A protein surface that sets exposed nonpolar side chains next to charged and polar groups poses a double problem. A partner must cover the greasy part closely, yet compensate any polar group that it strips of water. The phosphocarrier protein HPr presented such a site, with a short helix rich in methionine beside a loop and a polar strand. The binder was a nanobody (VHH) of 118 residues, and both chains are numbered sequentially here, without an antibody numbering scheme. All structures and outcomes came from a predictive model, and none from an assay.

The target sequence was: MATIKKELVVKNKQGLHARPAALFVQIANKFDSRITVKRDDEEVNGKSIMGILMLGAEKGSSIIIEADGEDANLAMSELERIIMSEEEL

The starting nanobody was: QVQLQESGGGLVQPGGSLRLSCIASGRTSSINAMGWFRQVPGKERTFVSGIRLSSGRAYYVNSVKGRFTISRDRAKNTVYLQMNSLKPEDTAVYYCAASDSEIDADYWGQGTQVTVSS

The two are predicted to dock like this:
């Protein structure tokens, strides 16, 4: 059981919109850990597509991801790759 | 359990306006956000607009900014989407969605057809 919290800058040129947002949510749902994403004063469920899209996180935005659970380390690693990827899908 | 009921769809000419409504009923006390998605046949459902119920903060996809306005009536658990300056590419089935703050679930309505055609 672990609680992992990371502040990341969105490097994906699409931001957390459309396909990157859908992929983020799909990946988050594969893990048992609770996933929370924060931007500014807004906090959303990382497993909710509506939540993620309503963050409005563009490329260059700073977000905080928190993973809490037994698979939190692996969850964070996978989610960070989506946030830090500069490639288009 | 939360039920979402959409209304306000229809046929309109380019440049016209429509107002969509979505009423949430049932166990709504933990719903923290509501919004709209749209889907064209053969394509995935895409985000249009959302609103935080507590703060009233609104979010829009770039293609609708300045044309669509989302608002809420907290007393009625209702959100509205005012759609102005409609274009043929806005043609889609529009779905209401709600996010629950206490469980890992989103709720979806049945959809209402919006058709913009000359």
């Amino acid at each position: 059981m672990a609680t992992i919290k990371k502040e990341l800058v969105v490097k994906n040129k699409q931001g957390l919109h459309a396909r990157p947002a859908a992929l983020f949510v799909q990946i988050a749902n594969k893990f048992d850990s609770r996933i929370t994403v924060k931007r500014d004063d807004e906090e959303v469920n990382g497993k909710s597509i509506m939540g993620i899209l309503m963050l409005g996180a563009e490329k260059g935005s700073s977000i905080i991801i928190e993973a809490d659970g037994e698979d939190a380390n692996l969850a964070m690693s996978e989610l960070e790759r989506i946030i830090m990827s500069e490639e288009e899908l | 359990q939360v039920q979402l009921q959409e209304s306000g769809g229809g046929l309109v000419q380019p440049g016209g306006s429509l107002r969509l409504s979505c009423i949430a009923s049932g166990r709504t006390s933990s719903i923290n956000a509501m919004g709209w998605f749209r889907q064209v046949p053969g394509k995935e459902r895409t985000f249009v607009s959302g609103i935080r119920l507590s703060s009233g903060r609104a979010y829009y996809v770039n293609s609708v900014k300045g044309r669509f306005t989302i608002s809420r009536d907290r007393a009625k658990n209702t959100v509205y989407l005012q759609m102005n300056s409609l274009k043929p590419e806005d043609t889609a089935v529009y779905y209401c969605a709600a996010s629950d703050s206490e469980i890992d679930a989103d709720y979806w309505g049945q959809g209402t057809q919006v058709t913009v055609s000359s």

In the starting complex, binder residues A33, F37, F47, Y59, A97 and W108 covered the target's helical I49, M50, L53 and M54. From CDR2, R52 and R57 formed salt bridges with target E42. From CDR3, D104 and D106 hydrogen-bonded to the target's N45, S48 and I49. Each step was compared with the parent sequence, the best design up to that point.

The first step, D106->N in CDR3, made the nanobody less likely to bind, by the model. The aspartate had rested against target S48, hydrogen-bonding to it and to the backbone of I49. These residues lie at the start of a helix, where free backbone NH groups welcome a negative charge. Asparagine keeps the shape but not the charge, which may explain the loss, although the variant could not be placed reliably enough to read its contacts.

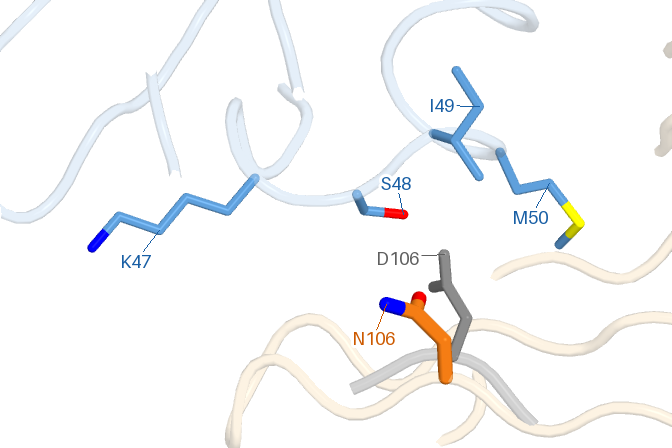
D106->N is laid onto the parent's pose near target K47, S48, I49 and M50, with the old side chain gray, the new one orange and the target's residues blue. Throughout, dashed lines are the polar contacts of just the one model drawn; the text goes by what most predictions agree on, which may be fewer bonds.

With Y59->R in CDR2, binding became more likely in the prediction. The tyrosine had lain against target M54, and the arginine kept that contact while extending to G56 in the following loop, presumably helped by its long, flexible chain. Elsewhere, binder S99 met target M50, the I103 backbone bonded to target N45, and D106 added a bond to the target's M50 backbone. Binder A33 left target M54, and D104 lost its bond to target N45. The gain may therefore have been spread across the interface. R59 was carried forward.

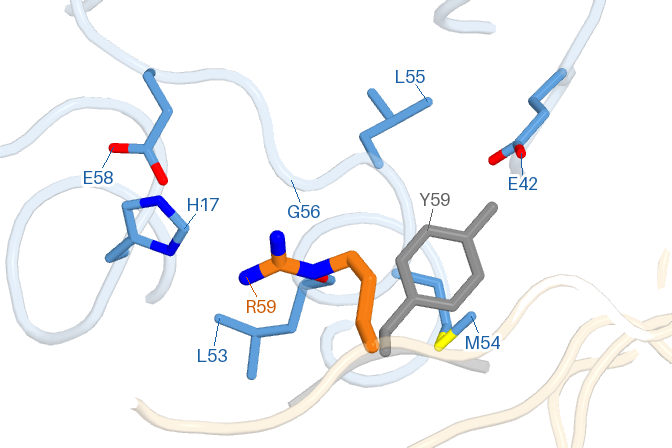
Y59->R is shown with target residues including L53, M54, L55 and G56.

D106->V left the new parent far less likely to bind, according to the model. The aspartate had been bonding to target S48 and to the backbones of both I49 and M50, and a valine side chain can accept no hydrogen bonds. No dependable arrangement of the complex emerged, so the loss of that polar anchor was an inferred cause.

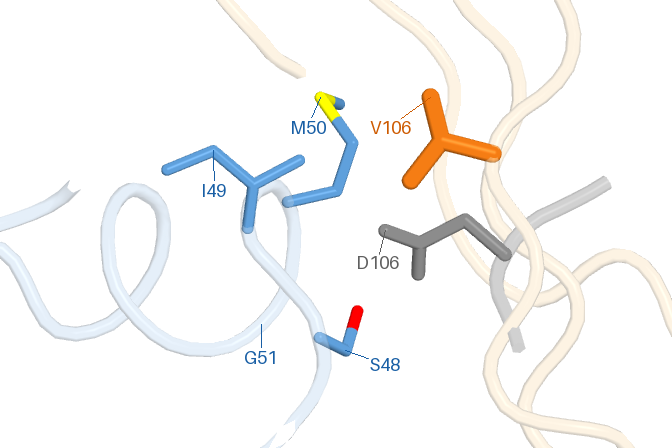
D106->V is shown beside target S48, I49, M50 and G51.

After R59->S, the model rated the nanobody much less likely to bind. Serine is probably too short to reach target M54 and G56 as arginine had, though the variant's placement was too uncertain to confirm this. Tyrosine and arginine had both reached the methionine, suggesting that this position needed a large side chain. R59 stayed.

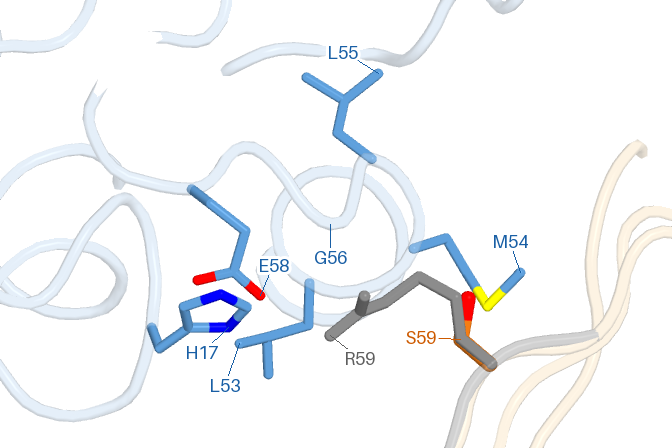
R59->S is overlaid on the parent's pose, near target L53, M54, L55 and G56.

R52->F, also in CDR2, produced a design predicted to be far more likely to bind. The arginine's salt bridge with target E42 gave way to a ring lying against E42, V44 and M54, between the target's strand and helix. An exposed salt bridge often yields little because water solvates both partners well, so covering nonpolar surface was plausibly the better bargain. New hydrogen bonds joined binder N32 to the target's E43 backbone, S55 to target E42, and D104 to target N45. Binder F37 lost a contact with target I49, and D106 its bond to the target's M50 backbone. F52 entered the parent sequence.

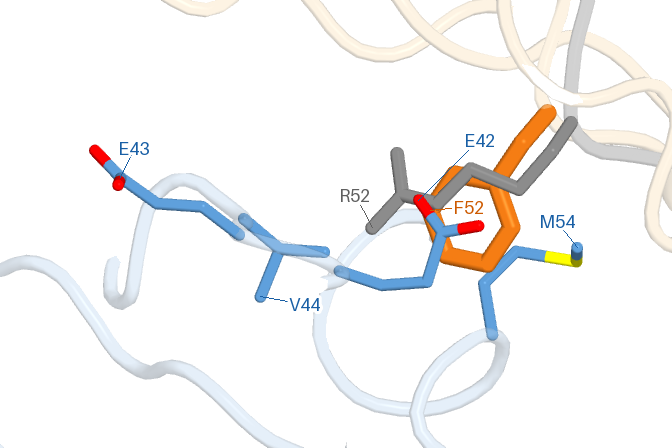
R52->F is shown among target E42, E43, V44 and M54.

F52->Y made binding less likely, by the model. Tyrosine touched the same three target residues and added a hydrogen bond to the M54 backbone, so the contacts alone did not explain the decline. The hydroxyl may have cost more to remove from water than its new bond returned.

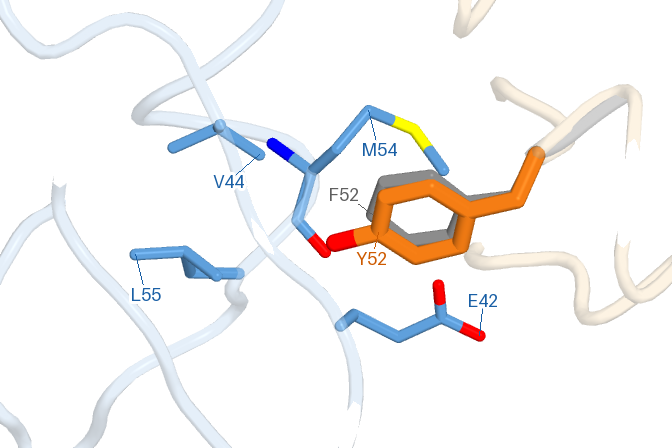
F52->Y is shown with target E42, V44, M54 and L55.

The model also judged F52->L less likely to bind than the parent. Leucine still met target E42 and M54 but no longer reached V44. Binder R57 gained a bond to the target's M54 backbone, while N32 and D104 lost theirs to the target's strand. Together, the variants at this position suggested a preference for a side chain both broad and wholly nonpolar, and phenylalanine was retained.

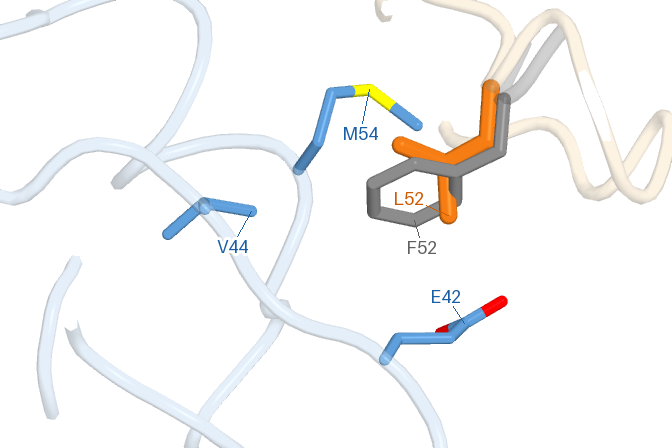
F52->L is shown against target E42, V44 and M54.

D106->V, now made in the parent carrying F52, again gave a nanobody far less likely to bind in the computation. Valine leaned on target M50, but the aspartate's bonds to target S48 and the I49 backbone were gone. So were the bonds from binder N32, I103 and D104 to target E43 and N45. One nonpolar contact apparently could not replace an anchor that also helped to hold the neighboring CDR3 residues in place.

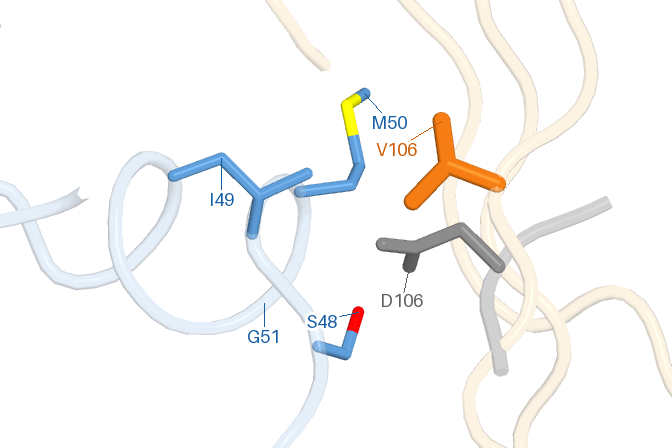
D106->V, in the F52 background, is shown with target S48, I49, M50 and G51.

With A105->G in CDR3, the design was more likely to bind, by the model. Alanine had made no consistent contact with the target, whereas glycine formed a backbone-to-backbone hydrogen bond with K47 in the target's loop. Next door, binder D106 regained its bond to the target's M50 backbone. Glycine allows backbone angles that other residues resist, and this freedom probably let the two loops fit more closely. The change was kept.

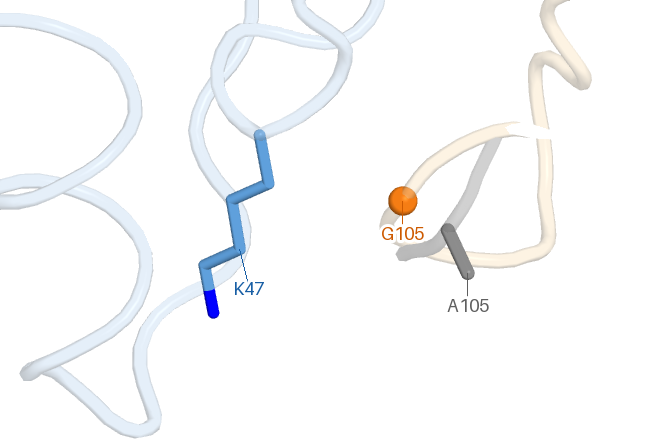
A105->G is shown next to target K47.

The charge reversal D104->K left the design about as likely to bind as before in the prediction. The aspartate had hydrogen-bonded to target N45 and formed a salt bridge with K47. Lysine instead paired with target D32 and bonded to the N29 backbone, while sitting near the like charge of K47. Binder N32 also lost its bond to the target's E43 backbone. The exchanges seemed to cancel, since the target offered partners of either sign here. The parent kept D104.

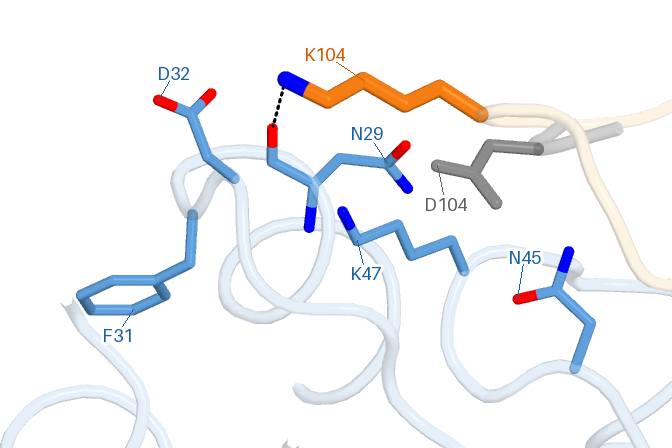
D104->K is shown with target N29, F31, D32, N45 and K47.

S55->T in CDR2 made no clear difference to the modelled likelihood of binding. Serine had hydrogen-bonded to target E42, which threonine only grazed. That bond evidently contributed little, and the change was not adopted.

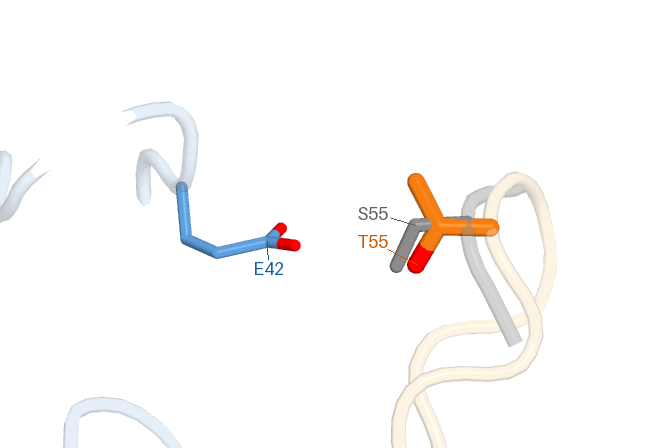
S55->T is shown near target E42.

G35->L, at the end of CDR1, was far less likely to bind than its parent, by the model. Glycine had scarcely reached target M50, while leucine pressed on both M50 and M54, and binder A97, D106 and W108 also came against M50. However, binder F47 lost both methionines, and the D100 backbone lost its bond to target N45. The apparent gap above the glycine was probably room that the target's helix needed.

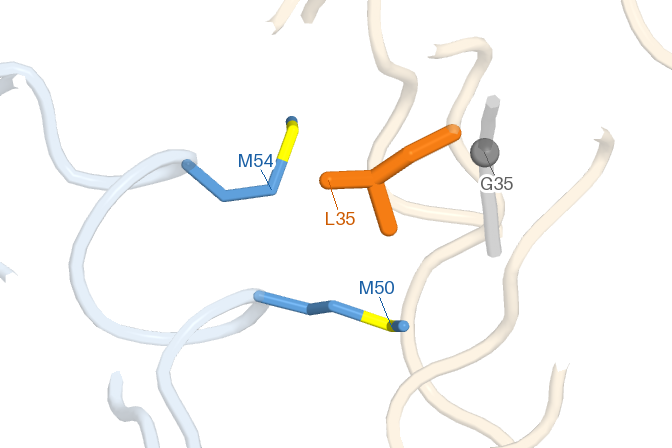
G35->L is shown with target M50 and M54.

G35->N likewise made the nanobody much less likely to bind in the model. Asparagine touched target M54, and M50 again met binder A97, D106 and W108 while parting from F47. Binder S99 lost both its contact with target M50 and its bond to target S48. Since a polar and a nonpolar side chain had rearranged the contacts similarly, bulk was the likeliest cause, and glycine remained.

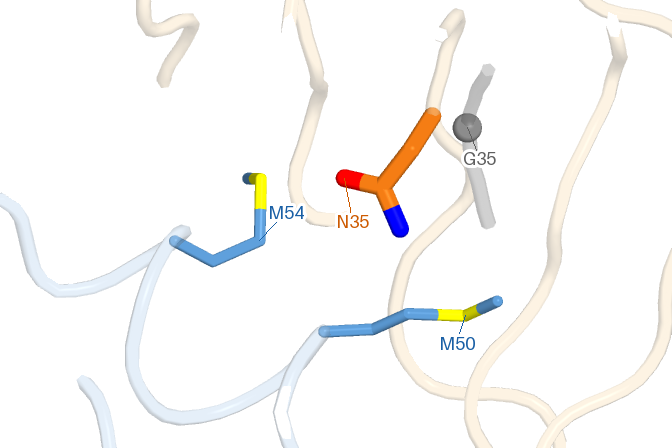
G35->N is shown beside target M50 and M54.

S101->T in CDR3 left predicted binding about equally likely. Both residues merely brushed target N45, so the added methyl group had little to act on. The bond from binder D104 to target N45 disappeared without evident cost, and the parent stood.

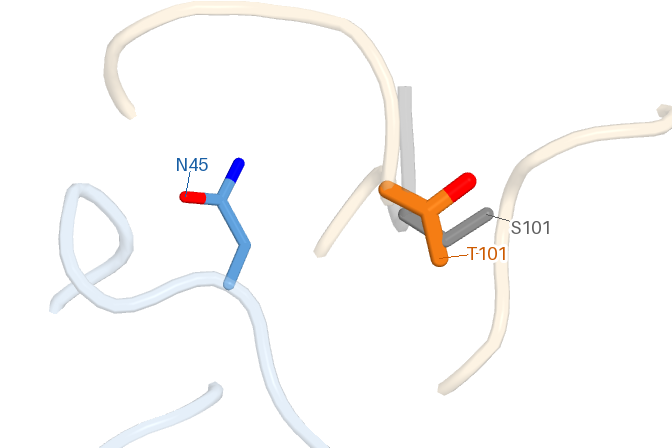
S101->T is shown near target N45.

For I51->A in CDR2, the computed chance of binding was essentially unchanged. Isoleucine and alanine alike made only marginal contact with target M50 and M54, so the larger side chain seemed to add little to recognition. This position usually faces a nanobody's own core, and the result did not address folding stability. Isoleucine stayed.

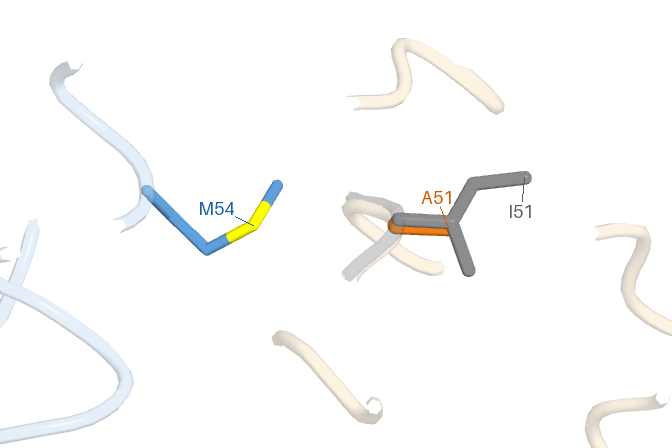
I51->A is shown with target M54.

S55->H was neither more nor less likely to bind, as far as the model could tell. Histidine gave up the serine's bond and only skimmed target E42. Binder F37 gained a contact with target I49, and the G105 backbone bonded to target N29. Meanwhile binder F47 left target M50, and N32 and D104 lost their bonds to the target's strand. As with threonine, the position appeared tolerant, and serine was kept.

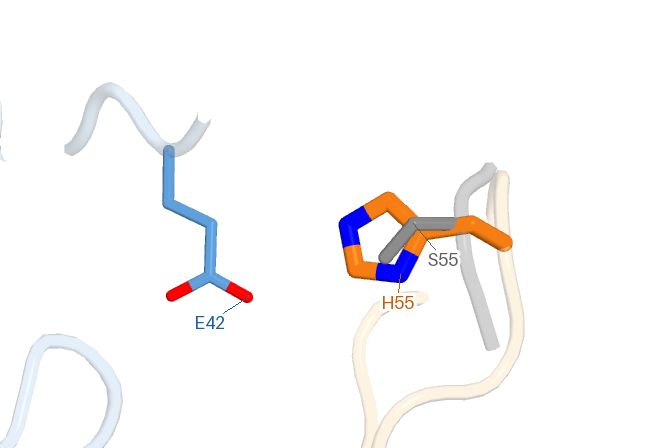
S55->H is shown near target E42.

S99->R in CDR3 yielded a design far less likely to bind, by the model. Serine had hydrogen-bonded to target S48 while touching M50. Arginine kept only the methionine contact, and the nanobody shifted on the target. Binder R59 left target M54 for a salt bridge with D40, F47 lost target M50, and N32 lost its bond to target E43. New contacts from binder A33 and A97 to the target's methionines did not compensate. A long cation probably fitted poorly beside the start of the helix, and the change was discarded.

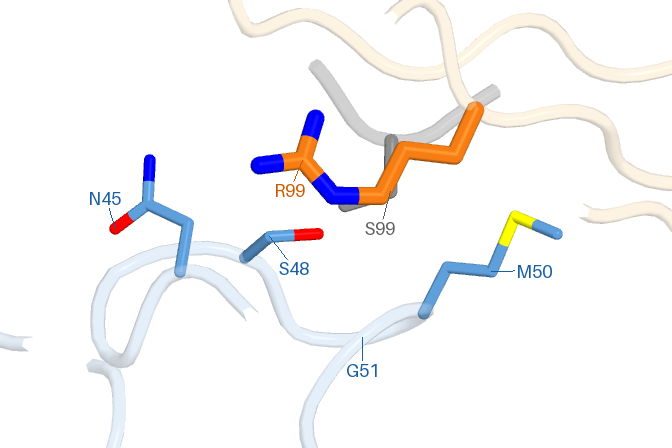
S99->R is shown with target N45, S48, M50 and G51.

The best design overall carried R52->F/Y59->R/A105->G. It was far more likely to bind than the starting nanobody, by the model, and its interface was predicted with confidence.

Its sequence was: QVQLQESGGGLVQPGGSLRLSCIASGRTSSINAMGWFRQVPGKERTFVSGIFLSSGRARYVNSVKGRFTISRDRAKNTVYLQMNSLKPEDTAVYYCAASDSEIDGDYWGQGTQVTVSS

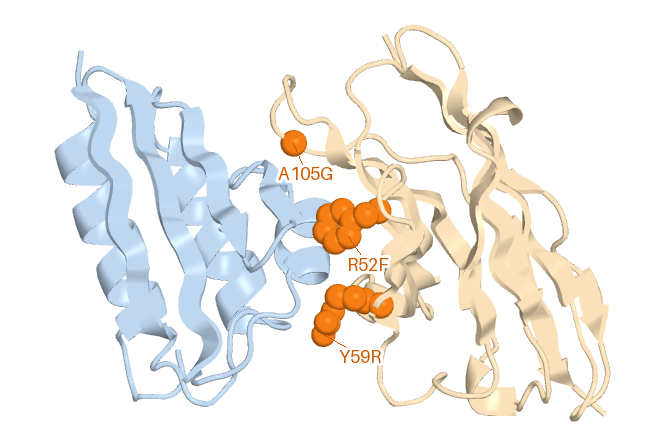
The whole final complex is shown with the target pale blue, the binder pale orange and the side chains that differ from the start as orange spheres.

The predictions favored a binder that covered the target's I49, M50, L53 and M54 with the framework aromatics F37, F47 and W108, while G35 left room for the methionines. In CDR2, they favored phenylalanine at 52, spanning target V44 and M54, and a long arginine at 59, reaching target M54 and G56. In CDR3, they favored aspartate at 106 for the exposed NH groups of the target's helix, a small serine at 99 beside target S48, and glycine at 105 for backbone pairing with target K47. Binder positions 51, 55, 101 and 104 tolerated the changes tried. The changes to avoid were added bulk at 35 or 99, loss of the carboxylate at 106, a short side chain at 59, and a charged, hydroxylated or smaller replacement for the ring at 52.